# An antibody Fv against TusB

The surface this antibody Fv covered on TusB, from Sodalis glossinidius, was made mostly of loops and helices, mixing hydrophobic side chains with polar groups and exposed backbone.

Target sequence: MLYTLSRSPYACDLAALLRIAQHGDDLLLLSDGVIAGLTGSPAACALGASPLTLHALENDIVARGLSAHLSPNIAIISYTDFVRLTEKQPQQMAW

Starting Fv: VH: QVQLVQSGAEVKKPGASVKVSCKASGYTFTGYLLHWVRQAPGQGLEWMGYILPDAGFTKYAQNFQDRVTMTRDTSISTAYMELSRLRSDDTAVYYCARLPLLGSDYGGSVYWGQGTTVTVSS VL: DIVMSQSPSSLSASVGDRVTITCKSSQSVLYKRLNKYLLAWYQQKPGKSPKLLIYWASNRESGVPDRFSGSGSGTDFTLTISSLQPEDFATYYCQQAYENYTFGQGTKLEIK

Predicted complex (target, then binder):
């Protein structure tokens, strides 16, 4: 499963996502959702403890000044990489 | 358009505290780091820390760690910096800023508040 | 913390001159995950907030004149103004954002 998070992890039920997440699932952080990747933040700690493979869109991270502050276990990806991720995962869910 | 509007000048005595406000408009306040930077008269710029307004998560520069508190009120898009146990060498202009280190080509840019002069005198 | 050392501390120059300001970091500011130097240059005039000129060591901010350019790699960075204009007399700061945020001490550029 590919999950996408485009809004604040503090404005949605992140705990519900973490309960259903399985090894082999991907999570893409984009738009305001990239703040979930801030190193040391509650959301980043929770995501880092999950079985999810974590990704964040480069443009959204850079626009928000999060580059050097992004948790190291989150892959920074381009739009091209995002397209390939959607081809790889047969089911997708916006969280 | 992005604006950061700060509270007015303050005069304080040594040992007091000061709380500077920064009201943000023209962007999603909760989605961006907000930094505090100060500049003593005739001196360079000194980074004090940042806040992620949505989480209230902060990171402070080491030399301010025990005296600075950064908070926010997301309902009015306002950040606060409080500096306690003031000394005369805390006399400075205090700025809030968005510092993404990114040009406007990616939809982000650097924005500074107008600055707040804090004078600490006995 | 990463120390940013600027030189010179001050500089006198005439309109039309070419000016070079240098900045050295105490360690690399290369963010390897993006292959970008997290190094910026700012201009500040008296009584004003700093203005971004250059980001990622060499990228010019929108609306900044072509006479401003940034270069460098590793720990050594340079701001060049190719032909000074009257409005360019100001103080210039480098800044890193690789680990926390640290500014150079500034270079004051004055009219000769």
């Amino acid at each position: 499963m590919l999950y996408t998070l485009s809004r604040s992890p503090y404005a949605c039920d992140l705990a519900a996502l973490l309960r259903i997440a399985q090894h082999g699932d991907d999570l893409l952080l984009l738009s305001d959702g990239v703040i979930a990747g801030l190193t040391g933040s509650p959301a980043a700690c929770a995501l880092g403890a999950s079985p999810l493979t974590l990704h964040a869109l480069e443009n959204d991270i850079v626009a928000r000044g999060l580059s050097a502050h992004l948790s190291p276990n989150i892959a920074i990806i381009s739009y091209t990489d995002f397209v390939r991720l959607t081809e790889k995962q047969p089911q997708q869910m916006a969280w | 358009q992005v604006q950061l509007v700060q509270s007015g000048a303050e005069v304080k005595k040594p040992g007091a505290s000061v709380k500077v406000s920064c009201k943000a408009s023209g962007y999603t306040f909760t989605g961006y780091l907000l930094h505090w930077v100060r500049q003593a008269p005739g001196q360079g710029l000194e980074w004090m820390g940042y806040i992620l307004p949505d989480a209230g998560f902060t990171k402070y520069a080491q030399n301010f760690q025990d005296r600075v508190t950064m908070t926010r009120d997301t309902s009015i898009s306002t950040a606060y910096m409080e500096l306690s146990r003031l000394r005369s060498d805390d006399t400075a202009v205090y700025y809030c800023a968005r510092l993404p280190l990114l040009g406007s080509d990616y939809g982000g840019s650097v924005y500074w508040g107008q600055g707040t002069t804090v004078t600490v005198s006995s | 913390d990463i120390v940013m050392s600027q030189s010179p501390s001050s500089l006198s120059a005439s309109v039309g001159d070419r000016v070079t300001i240098t900045c050295k970091s105490s360690q690399s500011v290369l963010y390897k995950r993006l292959n970008k130097y997290l190094l910026a240059w700012y201009q500040q005039k008296p009584g004003k907030s700093p203005k971004l000129l250059i980001y990622w060591a060499s990228n010019r901010e929108s609306g900044v004149p072509d006479r401003f350019s940034g270069s460098g790699s590793g720990t050594d960075f340079t701001l060049t103004i190719s032909s000074l204009q009257p409005e360019d007399f100001a103080t210039y700061y480098c800044q890193q954002a690789y680990e926390n945020y640290t500014f150079g001490q500034g270079t004051k550029l004055e009219i000769k």

Binder residues carry H: for the heavy chain or L: for the light, and target residues have no prefix. Numbering is sequential along each chain, without an antibody scheme. All structures were predicted, and each outcome came from comparing modelled interfaces rather than from measurement. Every trial was built on, and compared with, the best design so far, called the parent sequence.

## CDR-H3 beside Val62 and Ser67

Trial 1 made the swap H:L102E, and computed binding went up. The leucine had rested against Val62 and Ala63. Glutamate kept the Val62 contact and hydrogen-bonded to Ser67, while the H:Gly31 backbone gained a bond to Arg64. A side chain with a nonpolar stem and a polar tip plausibly suited this mixed patch. The variant became the parent sequence.

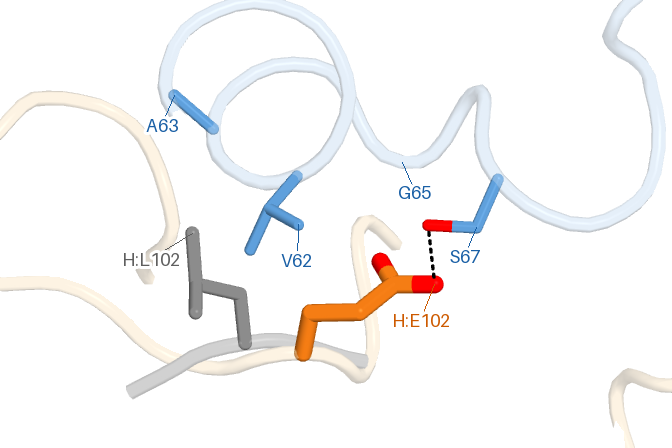
H:L102E beside Val62, Ala63 and Ser67, with the old side chain gray, the new one orange and target residues blue. In every panel, a dashed line is a polar contact in that particular model; a bond that most other predictions lack is treated as absent in the text.

## The first and second CDR loops

Trial 2, H:G31Y + H:Y32H + L:Y31N, left computed binding about level. In CDR-H1, H:Tyr31 lay against Arg64 and hydrogen-bonded to it, and H:His32 added a bond to its backbone. In CDR-L1, asparagine gave up the tyrosine's bond to the Ser67 backbone and only grazed Ala68. Gains on one chain may have offset losses on the other.

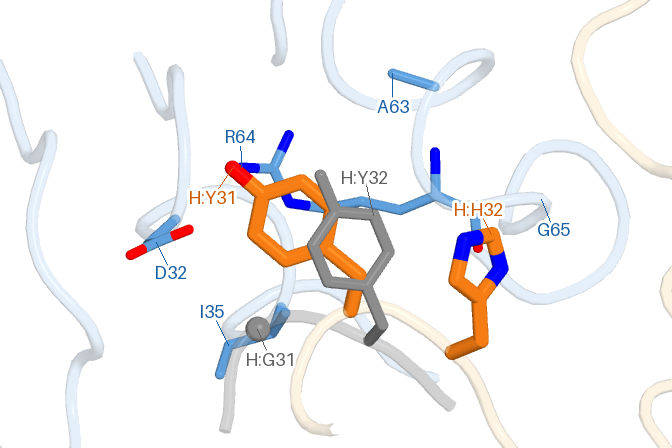
H:G31Y + H:Y32H near Asp32, Ile35 and Arg64.

With H:D54E + H:A55G in trial 3, the modelled interface deteriorated. The longer acid in CDR-H2 kept the Ser8 hydrogen bond and reached Ile35, but glycine lacked the methyl group that had met Tyr10. H:Glu102 also lost its bond to Ser67. Neither swap could be blamed alone.

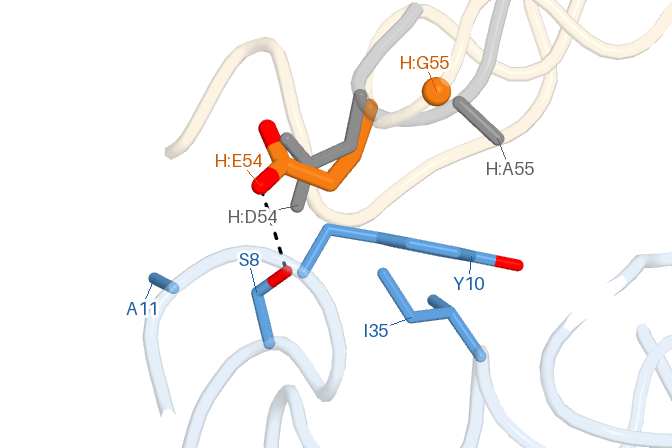
H:D54E + H:A55G beside Ser8, Tyr10 and Ile35.

Trial 4 combined H:A55G + H:F57Y + L:Y31H, for a predicted loss. H:Tyr57 covered Leu38, Gly40 and Ser41 as phenylalanine had, while H:Gly55 hardly reached Tyr10. L:His31 still bonded to the Ser67 backbone but lost the tyrosine's packing there and at Ala68. Hydrogen bonds from H:Glu102 to Ser67 and from L:Tyr101 to His69 also disappeared, perhaps outweighing new contacts at Ala63.

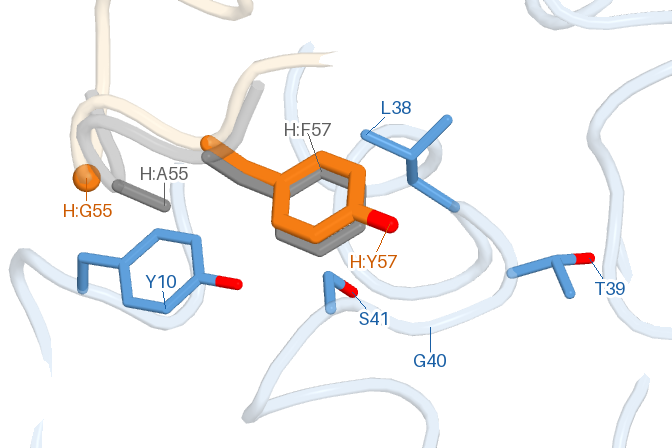
H:A55G + H:F57Y near Tyr10, Leu38, Gly40 and Ser41.

## Around Arg64

In trial 5, H:P100D + H:E102L made no clear difference to computed binding. Leucine traded the Ser67 bond for contact with Ala63. Nearby in CDR-H3, aspartate settled against Arg64, which proline had only brushed. An acid beside that positive charge may have compensated for the lost glutamate.

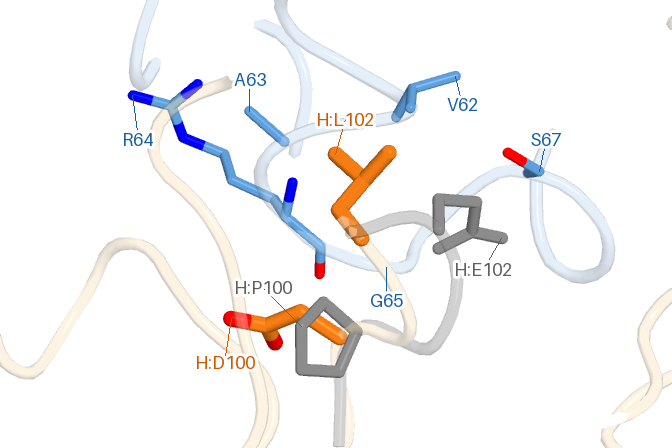
H:P100D + H:E102L beside Val62, Ala63, Arg64 and Ser67.

Trial 6 introduced H:G31S + H:Y32H + H:A55G, and the modelled interface improved. Where the H:Gly31 backbone had bonded to Arg64, serine touched and hydrogen-bonded to the target's Asp32. H:His32 preserved the packing against Arg64, and CDR-H2 largely let go of Tyr10. A hydroxyl is a good partner for a carboxylate, but its contribution was not isolated. All three swaps entered the parent sequence.

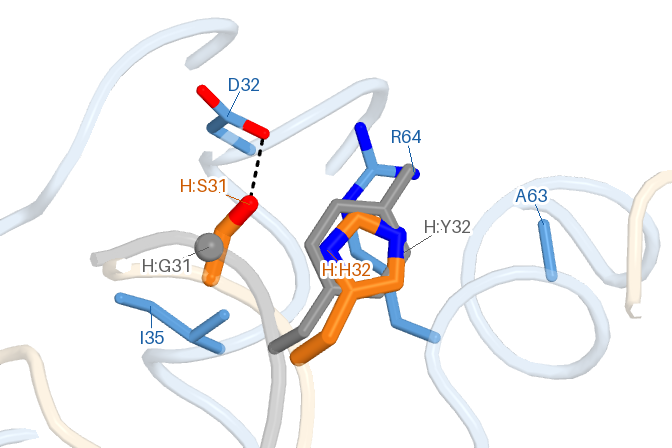
H:G31S + H:Y32H near Asp32, Ile35 and Arg64.

## From Ser8 and Leu38 across to His69

H:D54Y + H:E102L + L:L34V, in trial 7, brought a large predicted loss. In the parent sequence, H:Asp54 had bonded to Ser8, H:Glu102 had bonded to Ser67, and L:Leu34 had leaned on Glu58 and Ile76. The variant could not be placed reliably on the target, so there were no new contacts to interpret. Removing both acids while shortening a hydrophobic side chain may have been too much at once.

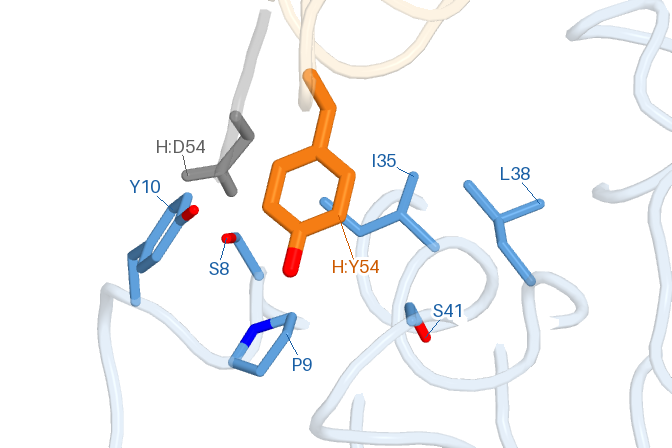
H:D54Y with Ser8, Tyr10, Ile35 and Leu38.

Under H:L33M + H:E102V in trial 8, computed binding went down slightly. Methionine in CDR-H1 met Leu66 and His69 just as leucine had. Valine kept the Val62 contact, but its side chain could not bond to Ser67. A new hydrogen bond from H:Tyr50 to His69 may have softened the cost.

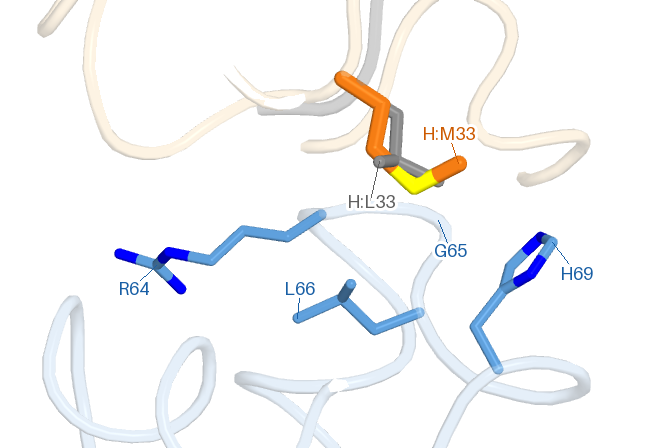
H:L33M beside Leu66 and His69.

Trial 9 paired H:F57Y + L:Y31H, and the modelled interface held steady. The CDR-H2 ring still lay over Leu38, Gly40 and Ser41. Histidine retained the bond to the Ser67 backbone without the tyrosine's packing, which suggested that this packing was dispensable here.

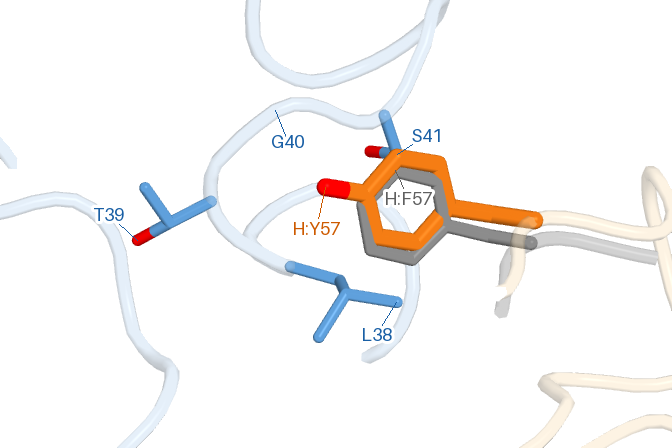
H:F57Y beside Leu38, Gly40 and Ser41.

Trial 10, H:D54E + H:F57Y, gave neither a predicted gain nor a loss. Glutamate kept the Ser8 bond and the Ile35 contact and added packing against Ser8, while the ring's partners stayed the same. H:Glu102 lost its Ser67 bond, so losing that bond did not always carry a net penalty.

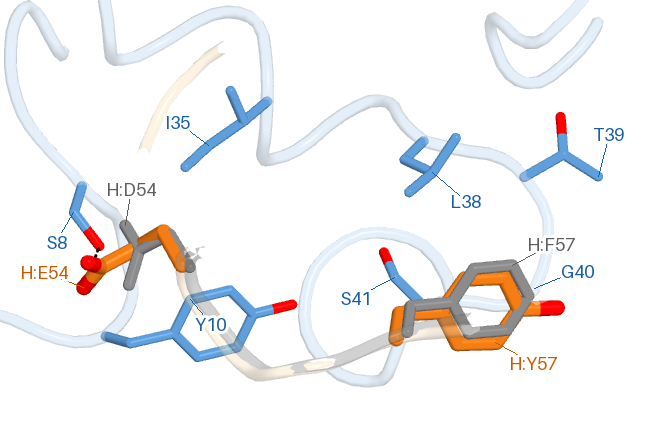
H:D54E + H:F57Y near Ser8, Ile35, Leu38 and Ser41.

Trial 11 tested H:F57Y alone, and computed binding was essentially unchanged. The added hydroxyl found no hydrogen-bond partner on the target, and the ring apparently did the same job either way. L:Arg33 lost its bond to the Ser71 backbone and L:Leu34 left Ile76, without evident cost. The parent sequence kept phenylalanine.

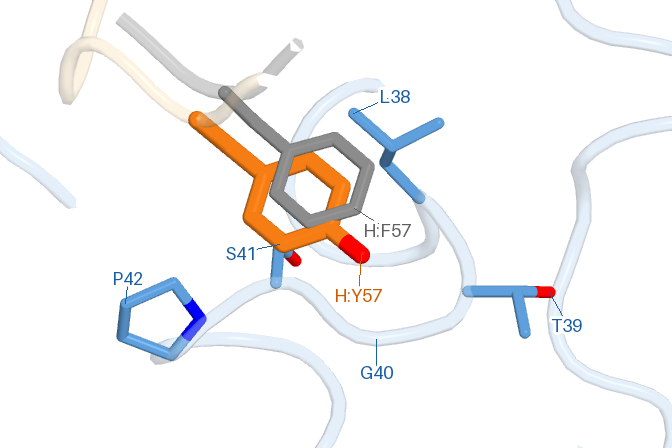
H:F57Y along the target loop from Leu38 to Pro42.

## The edge of CDR-H3 and the Ser8 site

After H:Y106T + H:G107P in trial 12, computed binding went down. The tyrosine had skimmed Asn59, Val62 and Ala63, and the glycine Ala63; neither replacement held a lasting contact. Such faint contacts explained little. Proline restricts the backbone far more than glycine does, so an altered loop shape was one possible cause.

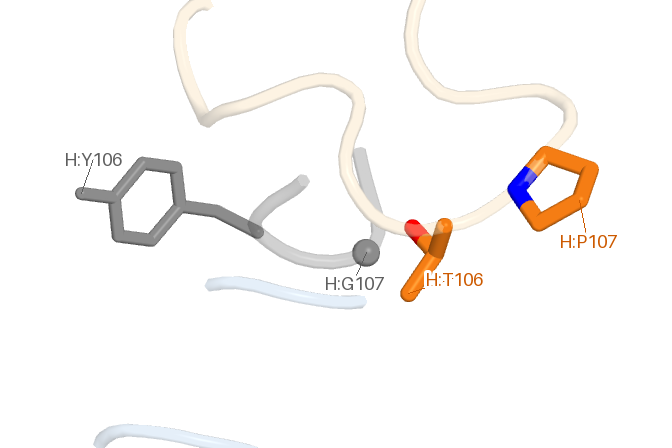
H:Y106T + H:G107P, with the old binder laid onto the new pose and no target residue near enough to draw.

Trial 13 made H:D54H + H:Y106M, and the modelled interface deteriorated. Histidine kept the Ser8 hydrogen bond but leaned on Ser8 and Tyr10 instead of Ile35. Methionine stayed as peripheral as tyrosine had been. The contacts gave no clear cause, though this trial shared the removal of H:Tyr106 with trial 12 and of the acid at H:54 with trial 7.

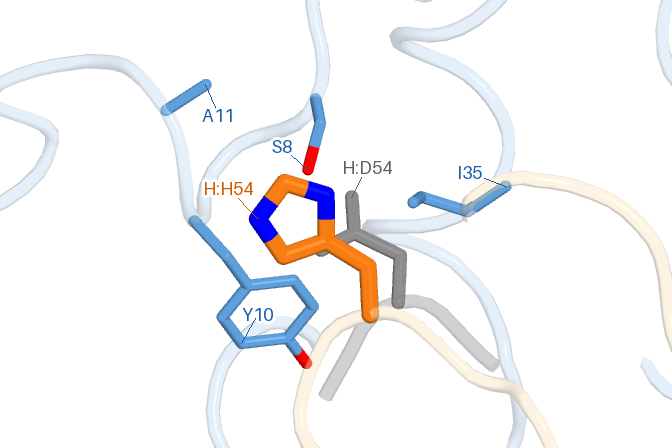
H:D54H beside Ser8, Tyr10 and Ile35.

Trial 14 joined H:D54E + L:Y31H, for a predicted gain. Glutamate added packing against Ser8 while keeping the Ser8 bond and the Ile35 contact. L:His31 touched only Ala68, giving up the tyrosine's bond to the Ser67 backbone, which H:Glu102 now made along with a contact to Gly65. H:Ser31 lost its bond to Asp32. Each swap had been neutral alongside H:F57Y, so the benefit may have depended on their pairing. Both were carried into the parent sequence.

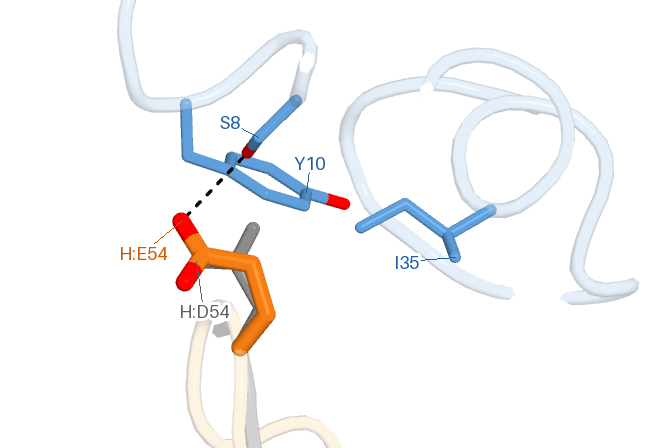
H:D54E beside Ser8, Tyr10 and Ile35.

## CDR-H1 and the light chain near Ala68

With H:S31Y + H:H32Y in trial 15, computed binding went down sharply. H:Tyr31 spread over Ser8, Asp32 and Ile35, where serine had made little contact. H:Tyr32 stayed against Arg64 but lacked the histidine's bond to the Ala63 backbone, and H:Glu102 came off Val62. Tyrosine had been tolerated at each position earlier, so two adjacent bulky rings may have shifted the fit.

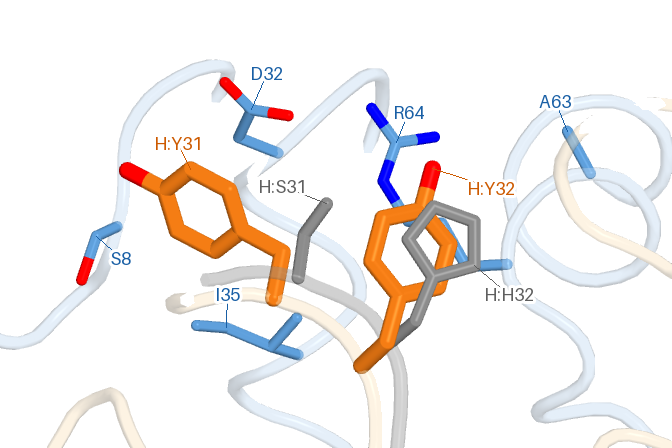
H:S31Y + H:H32Y near Ser8, Asp32, Ile35, Ala63 and Arg64.

In trial 16, H:L33Y + H:P100S made the modelled interface deteriorate greatly. Leucine had touched Leu38, Leu66 and His69, and tyrosine lost Leu38, as did H:Leu52 and H:Phe57. H:His32 also lost its Ala63 bond, while H:Ser100, like proline, scarcely met the target. The larger ring may have disrupted the hydrophobic cluster around Leu38, although a loosened CDR-H3 could also have contributed.

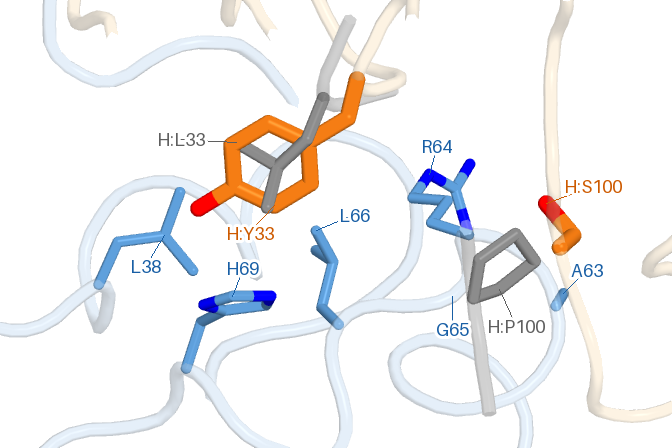
H:L33Y + H:P100S near Leu38, Arg64, Leu66 and His69.

Trial 17, H:S31F + H:H32Q + L:A97Q, left the modelled interface about as good as before. Phenylalanine gained packing against Asp32 and Ile35, and H:Gln32 stayed on Arg64 without the Ala63 bond. L:Gln97 in CDR-L3 just reached Ala68, where alanine had made no stable contact. The added packing may have balanced the lost bond and the departure of H:Leu33 from Leu38.

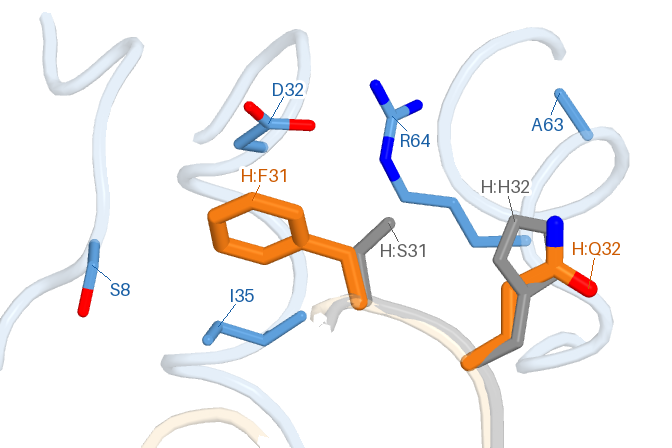
H:S31F + H:H32Q near Asp32, Ile35, Ala63 and Arg64.

Trial 18 made the single swap L:H31N, and computed binding stayed about the same. Histidine had rested on Ala68, whereas asparagine held no persistent contact, implying that this packing contributed little. The parent sequence was retained.

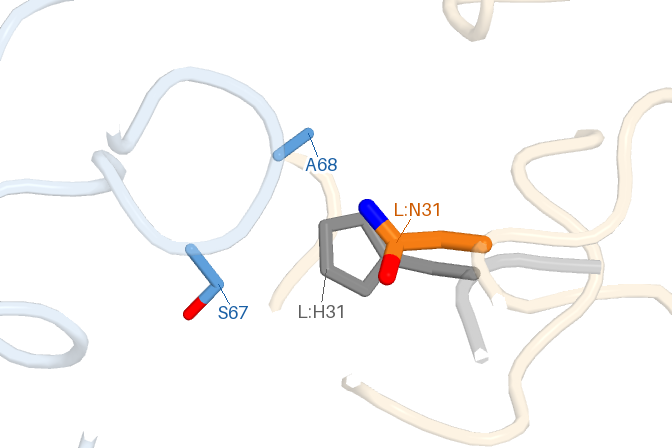
L:H31N near Ser67 and Ala68.

## The interface as a whole

The best design came from trial 14 and carried H:G31S + H:Y32H + H:D54E + H:A55G + H:L102E + L:Y31H. Its computed binding was far above that of the start, and its interface was predicted with confidence.

Final Fv: VH: QVQLVQSGAEVKKPGASVKVSCKASGYTFTSHLLHWVRQAPGQGLEWMGYILPEGGFTKYAQNFQDRVTMTRDTSISTAYMELSRLRSDDTAVYYCARLPLEGSDYGGSVYWGQGTTVTVSS VL: DIVMSQSPSSLSASVGDRVTITCKSSQSVLHKRLNKYLLAWYQQKPGKSPKLLIYWASNRESGVPDRFSGSGSGTDFTLTISSLQPEDFATYYCQQAYENYTFGQGTKLEIK

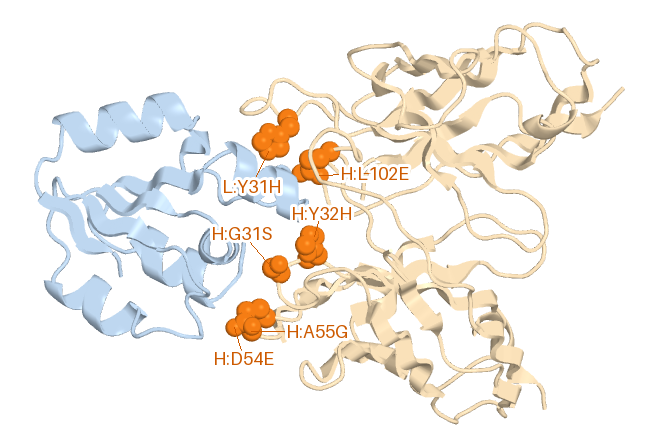
The whole final complex, with the target pale blue, the binder pale orange and side chains that differ from the start as orange spheres.

The predictions favored a hydrophobic center with polar partners around it. H:Leu33, H:Leu52 and an aromatic ring at H:57, either Phe or Tyr, covered Leu38. The favored combination placed glutamate at H:54 beside Ser8 and at H:102 between Val62 and Ser67, with histidine at H:32 against Arg64. L:Arg33 bonded to the backbone of Leu70, Ser71 and Ile74, and L:Tyr101 to His69, though neither was varied. H:31 and L:31 accepted several kinds of side chain.

The predictions disfavored adjacent tyrosines at H:31 and H:32, tyrosine at H:33 with serine at H:100, rings in place of the acid at H:54, and replacement of H:Tyr106, with or without proline next to it. Each of these warnings came from combined swaps and applies most firmly to those combinations.